# Designing a nanobody against a Campylobacter WG repeat-containing protein

Target sequence: MGLLDNNLRTILEPKFDYIDEKFNNGFVKIRFNDKYGFISEKGEIIEPQFDKIWNFENNIAKVLINQEIKFINTKGEFVE

Starting nanobody, numbered sequentially along the chain: EVQLVESGGGLVQAGGSLRLSCVASGITISNNLLAWYRQPPGNERDWVATIIRGLTVYADSVKGRFTVSRDNAKNTLYLQMNSLEPEDTATYYCWDRNNNIWGQGTLVTVSS

Backbone model:
Amino acid sequence: MGLLDNNLRTILEPKFDYIDEKFNNGFVKIRFNDKYGFISEKGEIIEPQFDKIWNFENNIAKVLINQEIKFINTKGEFVE
Amino acid sequence: EVQLVESGGGLVQAGGSLRLSCVASGITISNNLLAWYRQPPGNERDWVATIIRGLTVYADSVKGRFTVSRDNAKNTLYLQMNSLEPEDTATYYCWDRNNNIWGQGTLVTVSS
């Protein structure tokens, strides 16, 4: 009970030190420890892990990670 | 005991207003992602509105008519519903994403 609560709360709680001022296309940008992620309007989280992010357009977002430009879907999965 | 309890539902005529409350106990909701959902009779639960800190967002069907707000001193989430339509008839639930807890719901019936 206590162990489960502590670990589950850490995993489930969104951690951010910054949240942007508005939702764009269903997502708002968040930051934690100089990494960026998203929270959806329905409460889904793409954990802060990117060096830079751009807003979602047509359910795809451009991100910068490890000095490379990549693209992710609304679940935070890399796409080609 | 940790719980969310909705209240304020009832029967109202089209064009009317209601204010729903969601009182949290056993947890503090002041910085949590909170949402209102509704379940029309015989249908799935639909998202209505979300509040996180001072940021709000609404489903298109309720924009301009519904307002979500939070009173941290009362540990309470509110939904002000104006210009109600029969299509707004549903059981309304509040949700705390951070703790993954739902209220038991409050029924809103909008008569034509």

All structures and binding changes described here are computed predictions, not measurements.

## CDR2 and CDR3 at the hydrophobic surface

How does Val57Tyr, in the binder's CDR2, compare with the starting design?

Result: The calculation strongly disfavors it. Val57 rests against target Phe23 and Glu41, both in loops, whereas the tyrosine variant has no reliable placement on the target. The long ring may not fit there. The starting design remains the parent, the best design so far, on which each new variant is built.

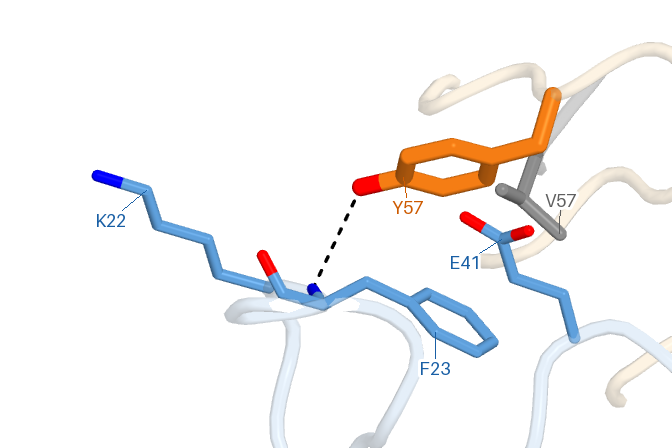
Val57Tyr near target Lys22, Phe23 and Glu41, with the old side chain gray, the new one orange and target residues blue. Dashes in these pictures mark polar contacts in a single prediction; the text goes by what most predictions agree on, which may be fewer bonds.

What happens with Leu55Phe in CDR2 and Arg97Lys in CDR3?

Result: This pair is heavily disfavored. Binder Leu55 covers target Ile19, Lys22, Phe23 and Val28, while Arg97 hydrogen-bonds to the backbone of target Leu12 and Gly43 and lies against Gly43 and Ile45. Both side chains change shape, and the complex becomes uncertain. Either mutation could be responsible.

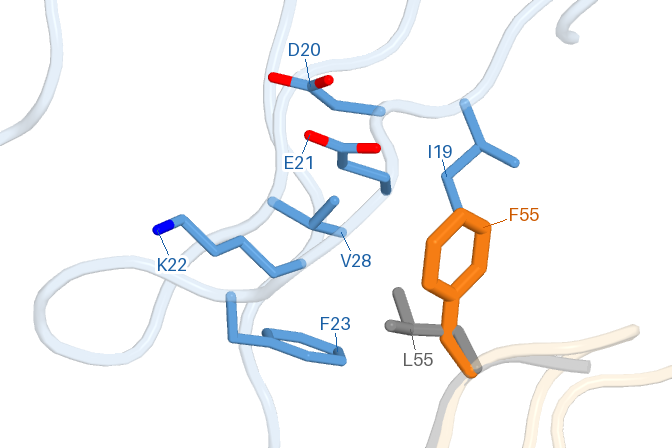
Leu55Phe, overlaid on the parent's pose, near target Ile19, Lys22, Phe23 and Val28.

How does the binder fare with Ile52Leu in CDR2 plus Arg97Tyr?

Result: The variant is strongly disfavored. In the parent, Ile52 touches target Phe16 and Ile19. Leucine keeps the hydrophobic character, while tyrosine at binder position 97 replaces a flexible, charged chain with a rigid ring. No dependable pose emerges, and their effects cannot be separated.

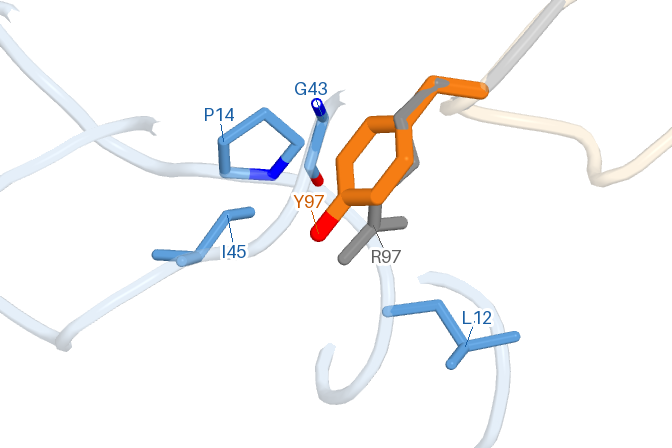
Arg97Tyr, overlaid on the parent's pose, near target Leu12, Pro14, Gly43 and Ile45.

What about pairing Leu55Glu with Arg97Lys?

Result: The calculation disfavors this by a wide margin, and the binder's position is unresolved. Glutamate would bring a charge to leucine's place against target Ile19 and Val28, which could be costly in this pose, although the lysine may also contribute.

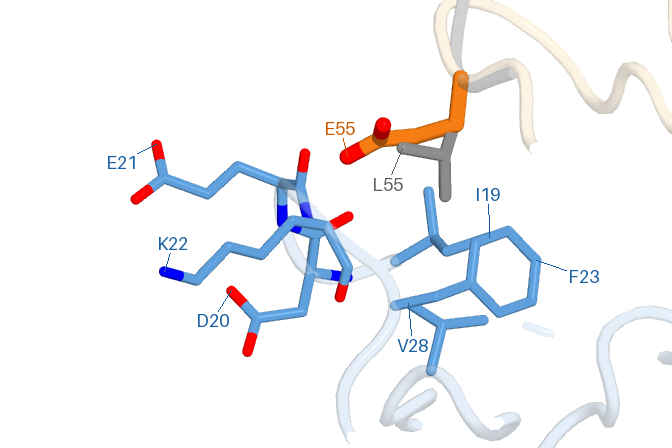
Leu55Glu, overlaid on the parent's pose, near target Ile19, Asp20, Glu21, Lys22, Phe23 and Val28.

What do Thr50His and Leu55Trp do together in CDR2?

Result: They are strongly disfavored. Binder Thr50 normally hydrogen-bonds to the backbone of target Glu41. Both replacements are larger rings, so crowding is plausible, but the model gives no trustworthy complex in which to check.

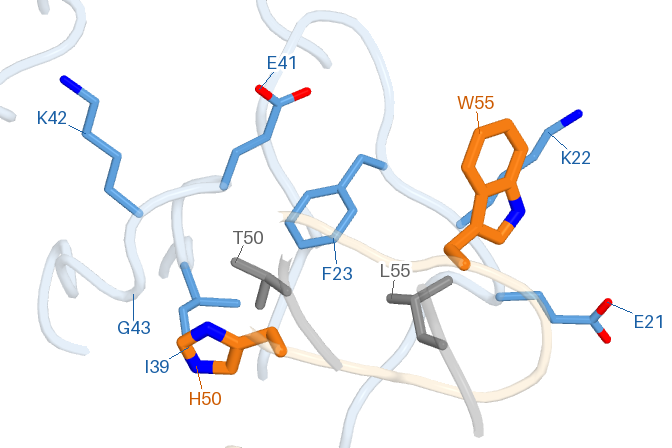
Leu55Trp and Thr50His near target Lys22, Phe23, Ile39, Glu41 and Lys42.

How does Leu55Phe behave alone?

Result: It too is sharply disfavored. This one mutation is enough to leave the pose uncertain, so it could account for the outcome of its pairing with Arg97Lys. The target surface around Ile19, Phe23 and Val28 seems to suit a branched leucine better than a flat ring.

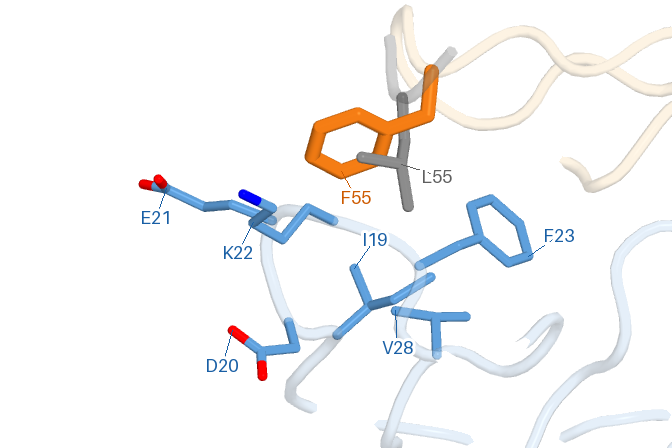
Leu55Phe near target Ile19, Lys22, Phe23 and Val28.

What changes when Arg53Trp, also in CDR2, joins Leu55Phe?

Result: The variant again falls far behind the parent in the calculation. Binder Arg53 lies against target Phe16, a conceivable partner for tryptophan, yet no convincing complex forms. Since Leu55Phe already has that effect, this says little about tryptophan itself.

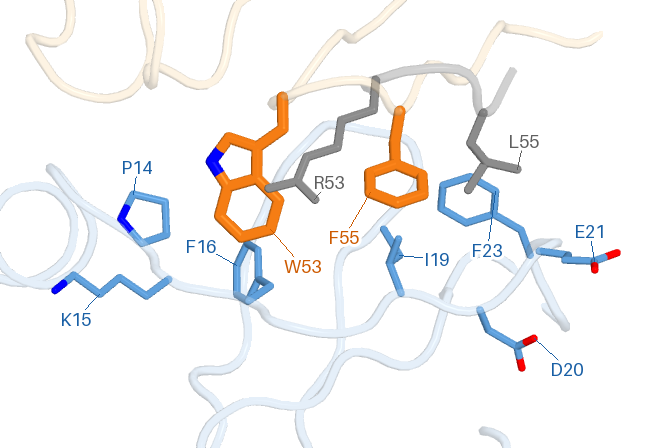
Leu55Phe and Arg53Trp near target Pro14, Phe16, Ile19 and Phe23.

## Around target Arg9, Phe23 and Glu41

What is the effect of Asn99Thr in CDR3?

Result: The calculation is essentially indifferent, and the parent is kept. Binder Asn99 only grazes target Arg9, and threonine makes no consistent contact. Exchanging small polar residues at the fringe apparently matters little.

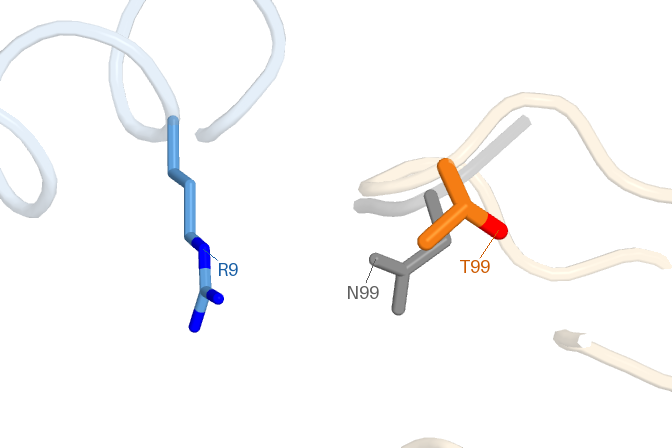
Asn99Thr near target Arg9.

How is Val57Trp received?

Result: It is strongly disfavored. As with tyrosine, valine's contacts with target Phe23 and Glu41 give way to an uncertain pose. The two single mutations together suggest that this parent has too little room here for the largest aromatic side chains.

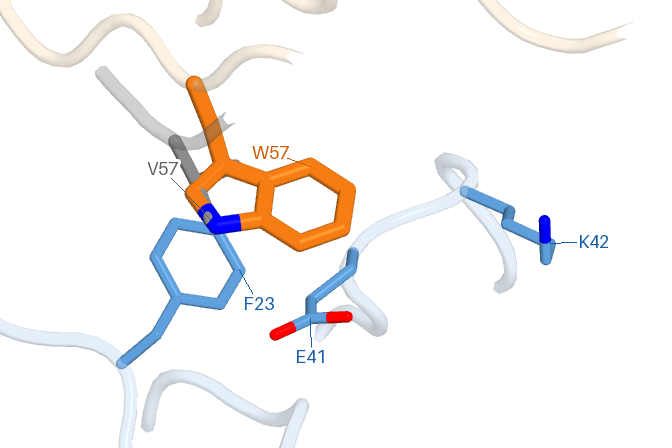
Val57Trp near target Phe23, Glu41 and Lys42.

What does Thr50Ser do?

Result: The calculation disfavors it. Serine keeps the hydrogen bond to the backbone of target Glu41, and binder framework residue Tyr37 even gains one to the backbone of target Lys42. These contacts do not explain the decline. Threonine's methyl group may help fill space or orient the hydroxyl.

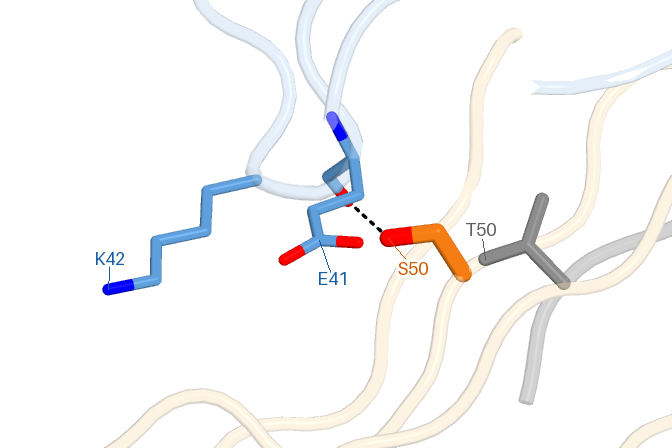
Thr50Ser near target Glu41 and Lys42.

How do Val57Lys and Asn99Tyr fare as a pair?

Result: They are disfavored. Lysine might be expected to complement target Glu41, but the variant cannot be placed reliably, so there is no evidence of a salt bridge. The tyrosine, replacing a residue near target Arg9, could share the blame.

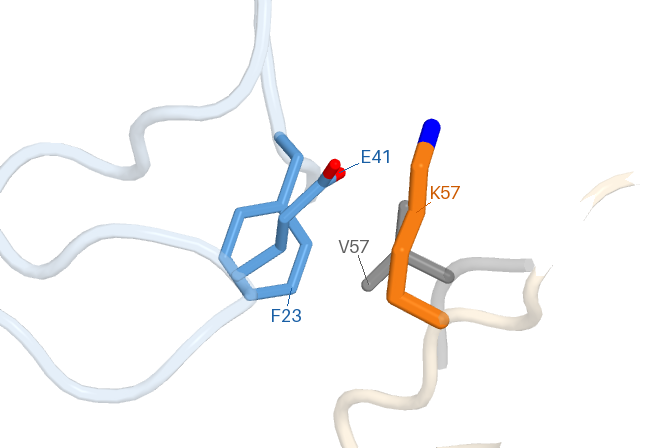
Val57Lys near target Phe23 and Glu41.

What follows from Leu55Gly together with Trp95Phe in CDR3?

Result: The pair is heavily disfavored, with no settled binding mode. Glycine removes the side chain covering target Ile19 and Val28, and phenylalanine shrinks a residue that only brushes target Lys42. Lost hydrophobic packing is a possible cause, though neither mutation is isolated.

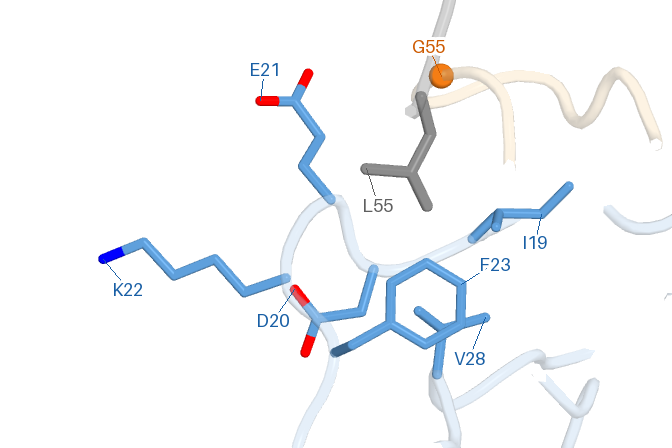
Leu55Gly near target Ile19, Lys22, Phe23 and Val28.

Where does combining Leu33Pro in CDR1 with Leu55Arg lead?

Result: It gives a strongly disfavored variant whose pose is in doubt. Binder Leu33 sits against target Gly43, and proline could distort the binder's backbone there. Arginine meanwhile brings a long, charged chain to a largely hydrophobic patch beside target Lys22. Either could disrupt the fit.

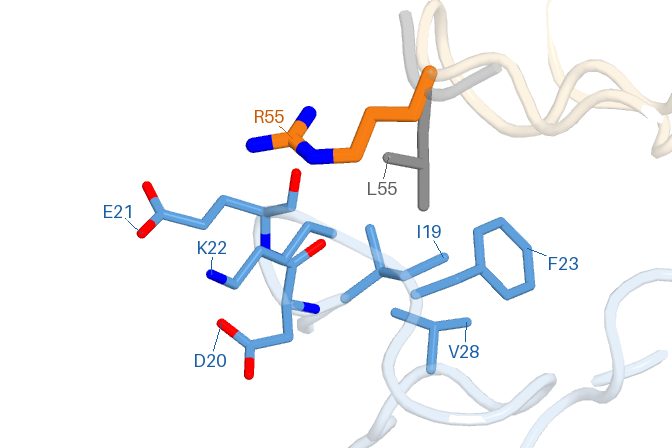
Leu55Arg, overlaid on the parent's pose, near target Ile19, Glu21, Lys22, Phe23 and Val28.

## The target surface from Ile39 to Ile45

What do Arg97Pro and Asn99Leu do together in CDR3?

Result: The calculation favors them, and this variant becomes the parent. Pro97 still lies against target Gly43 and Ile45, though it gives up arginine's backbone hydrogen bonds. Leu99 has no lasting target contact. The binder repositions, so that its Leu33 reaches target Ile39 and Ile45 and its Tyr37 hydrogen-bonds to the backbone of target Lys42, while its Arg53 leaves target Phe16. Better hydrophobic packing may outweigh the lost bonds.

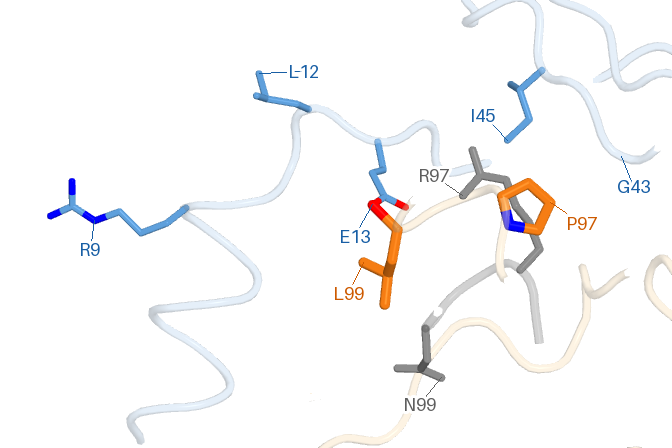
Arg97Pro and Asn99Leu near target Arg9, Leu12, Glu13, Gly43 and Ile45.

What happens with the reversal Pro97Arg, keeping Leu99?

Result: It is disfavored, so proline stays. Arginine regains a hydrogen bond to the backbone of target Gly43, and binder Arg53 returns to target Phe16, but the new contacts of binder Leu33 and Tyr37 disappear as the pose moves. This isolates a benefit from proline, whose compact ring probably lets neighboring residues settle against the target.

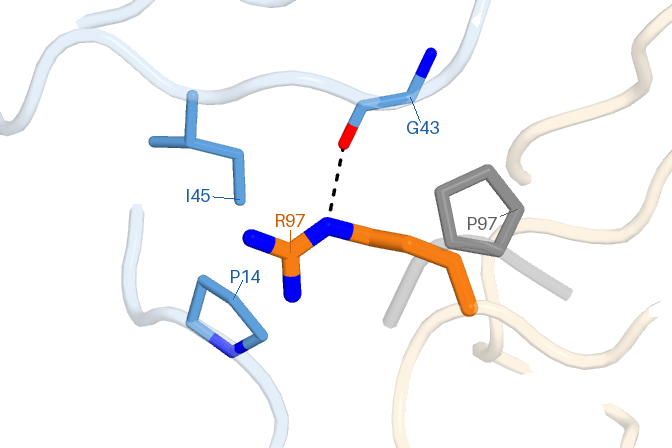
Pro97Arg near target Pro14, Gly43 and Ile45.

How does the parent respond to Thr50Glu and Leu99Lys?

Result: The pair is strongly disfavored and yields no credible pose. Glutamate removes the hydroxyl that bonds to the backbone of target Glu41 and puts a negative charge near that acidic residue. This seems the likelier cause, since binder Leu99 has no regular contact to lose, but lysine is not tested separately.

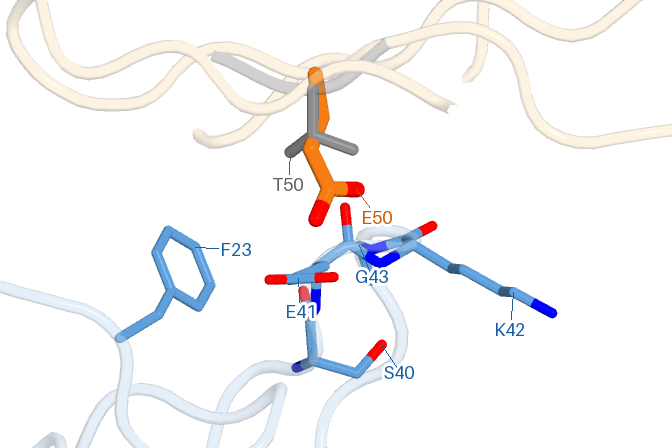
Thr50Glu, overlaid on the parent's pose, near target Phe23, Ser40, Glu41, Lys42 and Gly43.

## The target segment from Pro14 to Phe23

What does Ile52Leu do alone in the present parent?

Result: It is favored by the calculation and carried forward. Ile52 touches target Phe16, Ile19 and Ile39, whereas Leu52 meets Ile19, Lys22, Phe23 and Val28, the patch originally covered by binder Leu55. As the binder shifts, its Leu33 gains target Ile19 and Phe23 and its Val2 reaches target Leu12. Binder Leu33 and Pro97 lose target Ile45, and binder Val57 loses target Phe23.

Moving the side chain's branch point apparently allows a different fit. The earlier outcome with Arg97Tyr may therefore reflect the tyrosine or the different parent.

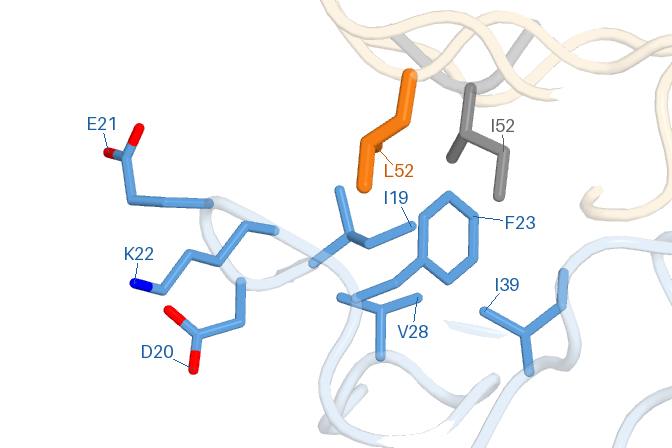
Ile52Leu near target Ile19, Lys22, Phe23, Val28 and Ile39.

What is the effect of Asn98Asp in CDR3?

Result: The calculation strongly disfavors it, so asparagine is retained. Binder Asn98 nestles against target Pro14 and Phe16 and hydrogen-bonds to the backbone of Lys15 and Phe16, with its own main chain also bonding to Lys15. Aspartate instead touches target Lys15 and Ile45, forming a salt bridge with Lys15 but approaching the like charge of Glu47.

The pose moves too. Binder Val2 and Leu33 lose their recent gains, while Leu33 returns to target Gly43 and Ile45 and binder Leu52 meets target Ile39. Aspartate's side chain cannot donate hydrogen bonds as an amide does, and the salt bridge seems a poor exchange for the backbone network.

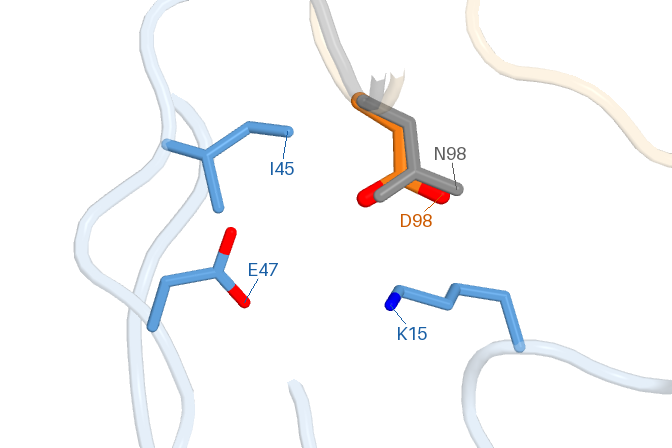
Asn98Asp, with the parent overlaid on the new pose, near target Lys15, Ile45 and Glu47.

How do Leu55Asp and Val57His fare together in CDR2?

Result: This pair is favored, and both mutations are kept. In this parent, binder Leu55 touches only target Lys22. Aspartate preserves that contact and adds a hydrogen bond to the backbone of target Phe23. Binder Val57 touches only target Glu41, whereas histidine hydrogen-bonds to it and lies against both Glu41 and Phe23.

With binder Leu52 now covering the hydrophobic patch, position 55 is probably free to be polar. Histidine is also smaller than the tyrosine and tryptophan tried in the earlier pose. Neither mutation can be credited alone.

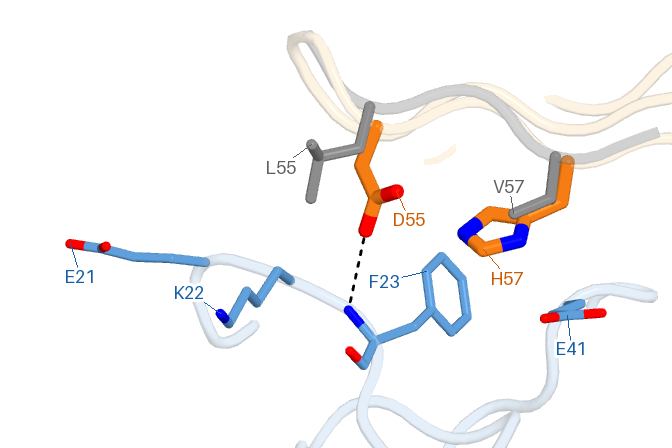
Leu55Asp and Val57His near target Glu21, Lys22, Phe23 and Glu41.

## The whole interface

The best design overall carries Ile52Leu, Leu55Asp, Val57His, Arg97Pro and Asn99Leu. The calculation favors it far above the starting nanobody and predicts its interface with confidence.

Final sequence: EVQLVESGGGLVQAGGSLRLSCVASGITISNNLLAWYRQPPGNERDWVATILRGDTHYADSVKGRFTVSRDNAKNTLYLQMNSLEPEDTATYYCWDPNLNIWGQGTLVTVSS

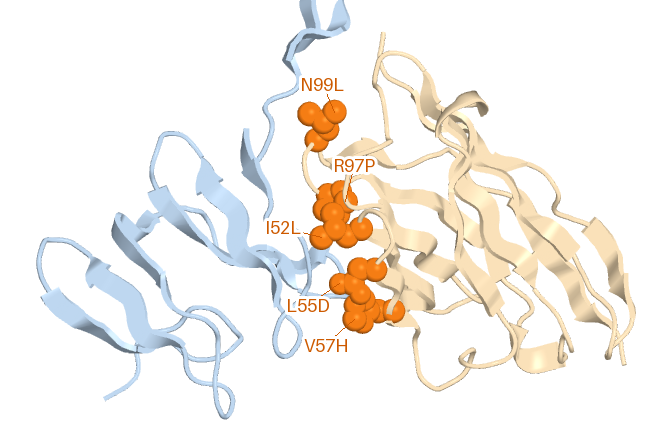
The final complex, with the target pale blue, the binder pale orange and side chains that differ from the start shown as orange spheres.

The predictions favor aliphatic side chains over the target's hydrophobic core of contacts. Binder Leu52 covers target Ile19, Phe23 and Val28, binder Leu33 covers Ile19, Phe23 and Ile39, and a compact proline at binder position 97 fits against Ile39 and Gly43. Binder Val2 and Ile101 add packing on target Leu12, as does Trp95 on target Gly43. Leu99 ends up touching target Pro14, though its own benefit is unproven.

Around this patch, the favored design makes hydrogen bonds, mostly to the target's loop backbone. Binder position 98 prefers a neutral amide for target Lys15 and Phe16. Position 50 prefers threonine for target Glu41, supported by the binder's Trp47 there and its Tyr37 at target Lys42. Binder Arg53 bonds to the backbone of target Ile19, Asp20 and Glu21. With Leu52 in place, the binder's Asp55 and His57 are favored as a pair against target Lys22, Phe23 and Glu41.

The predictions argue against serine at binder position 50, aspartate at 98 and a return to arginine at 97. In the starting pose they also reject phenylalanine at 55 and tyrosine or tryptophan at 57. Such preferences can depend on the pose, so check which residue covers the hydrophobic patch before making its neighbor polar.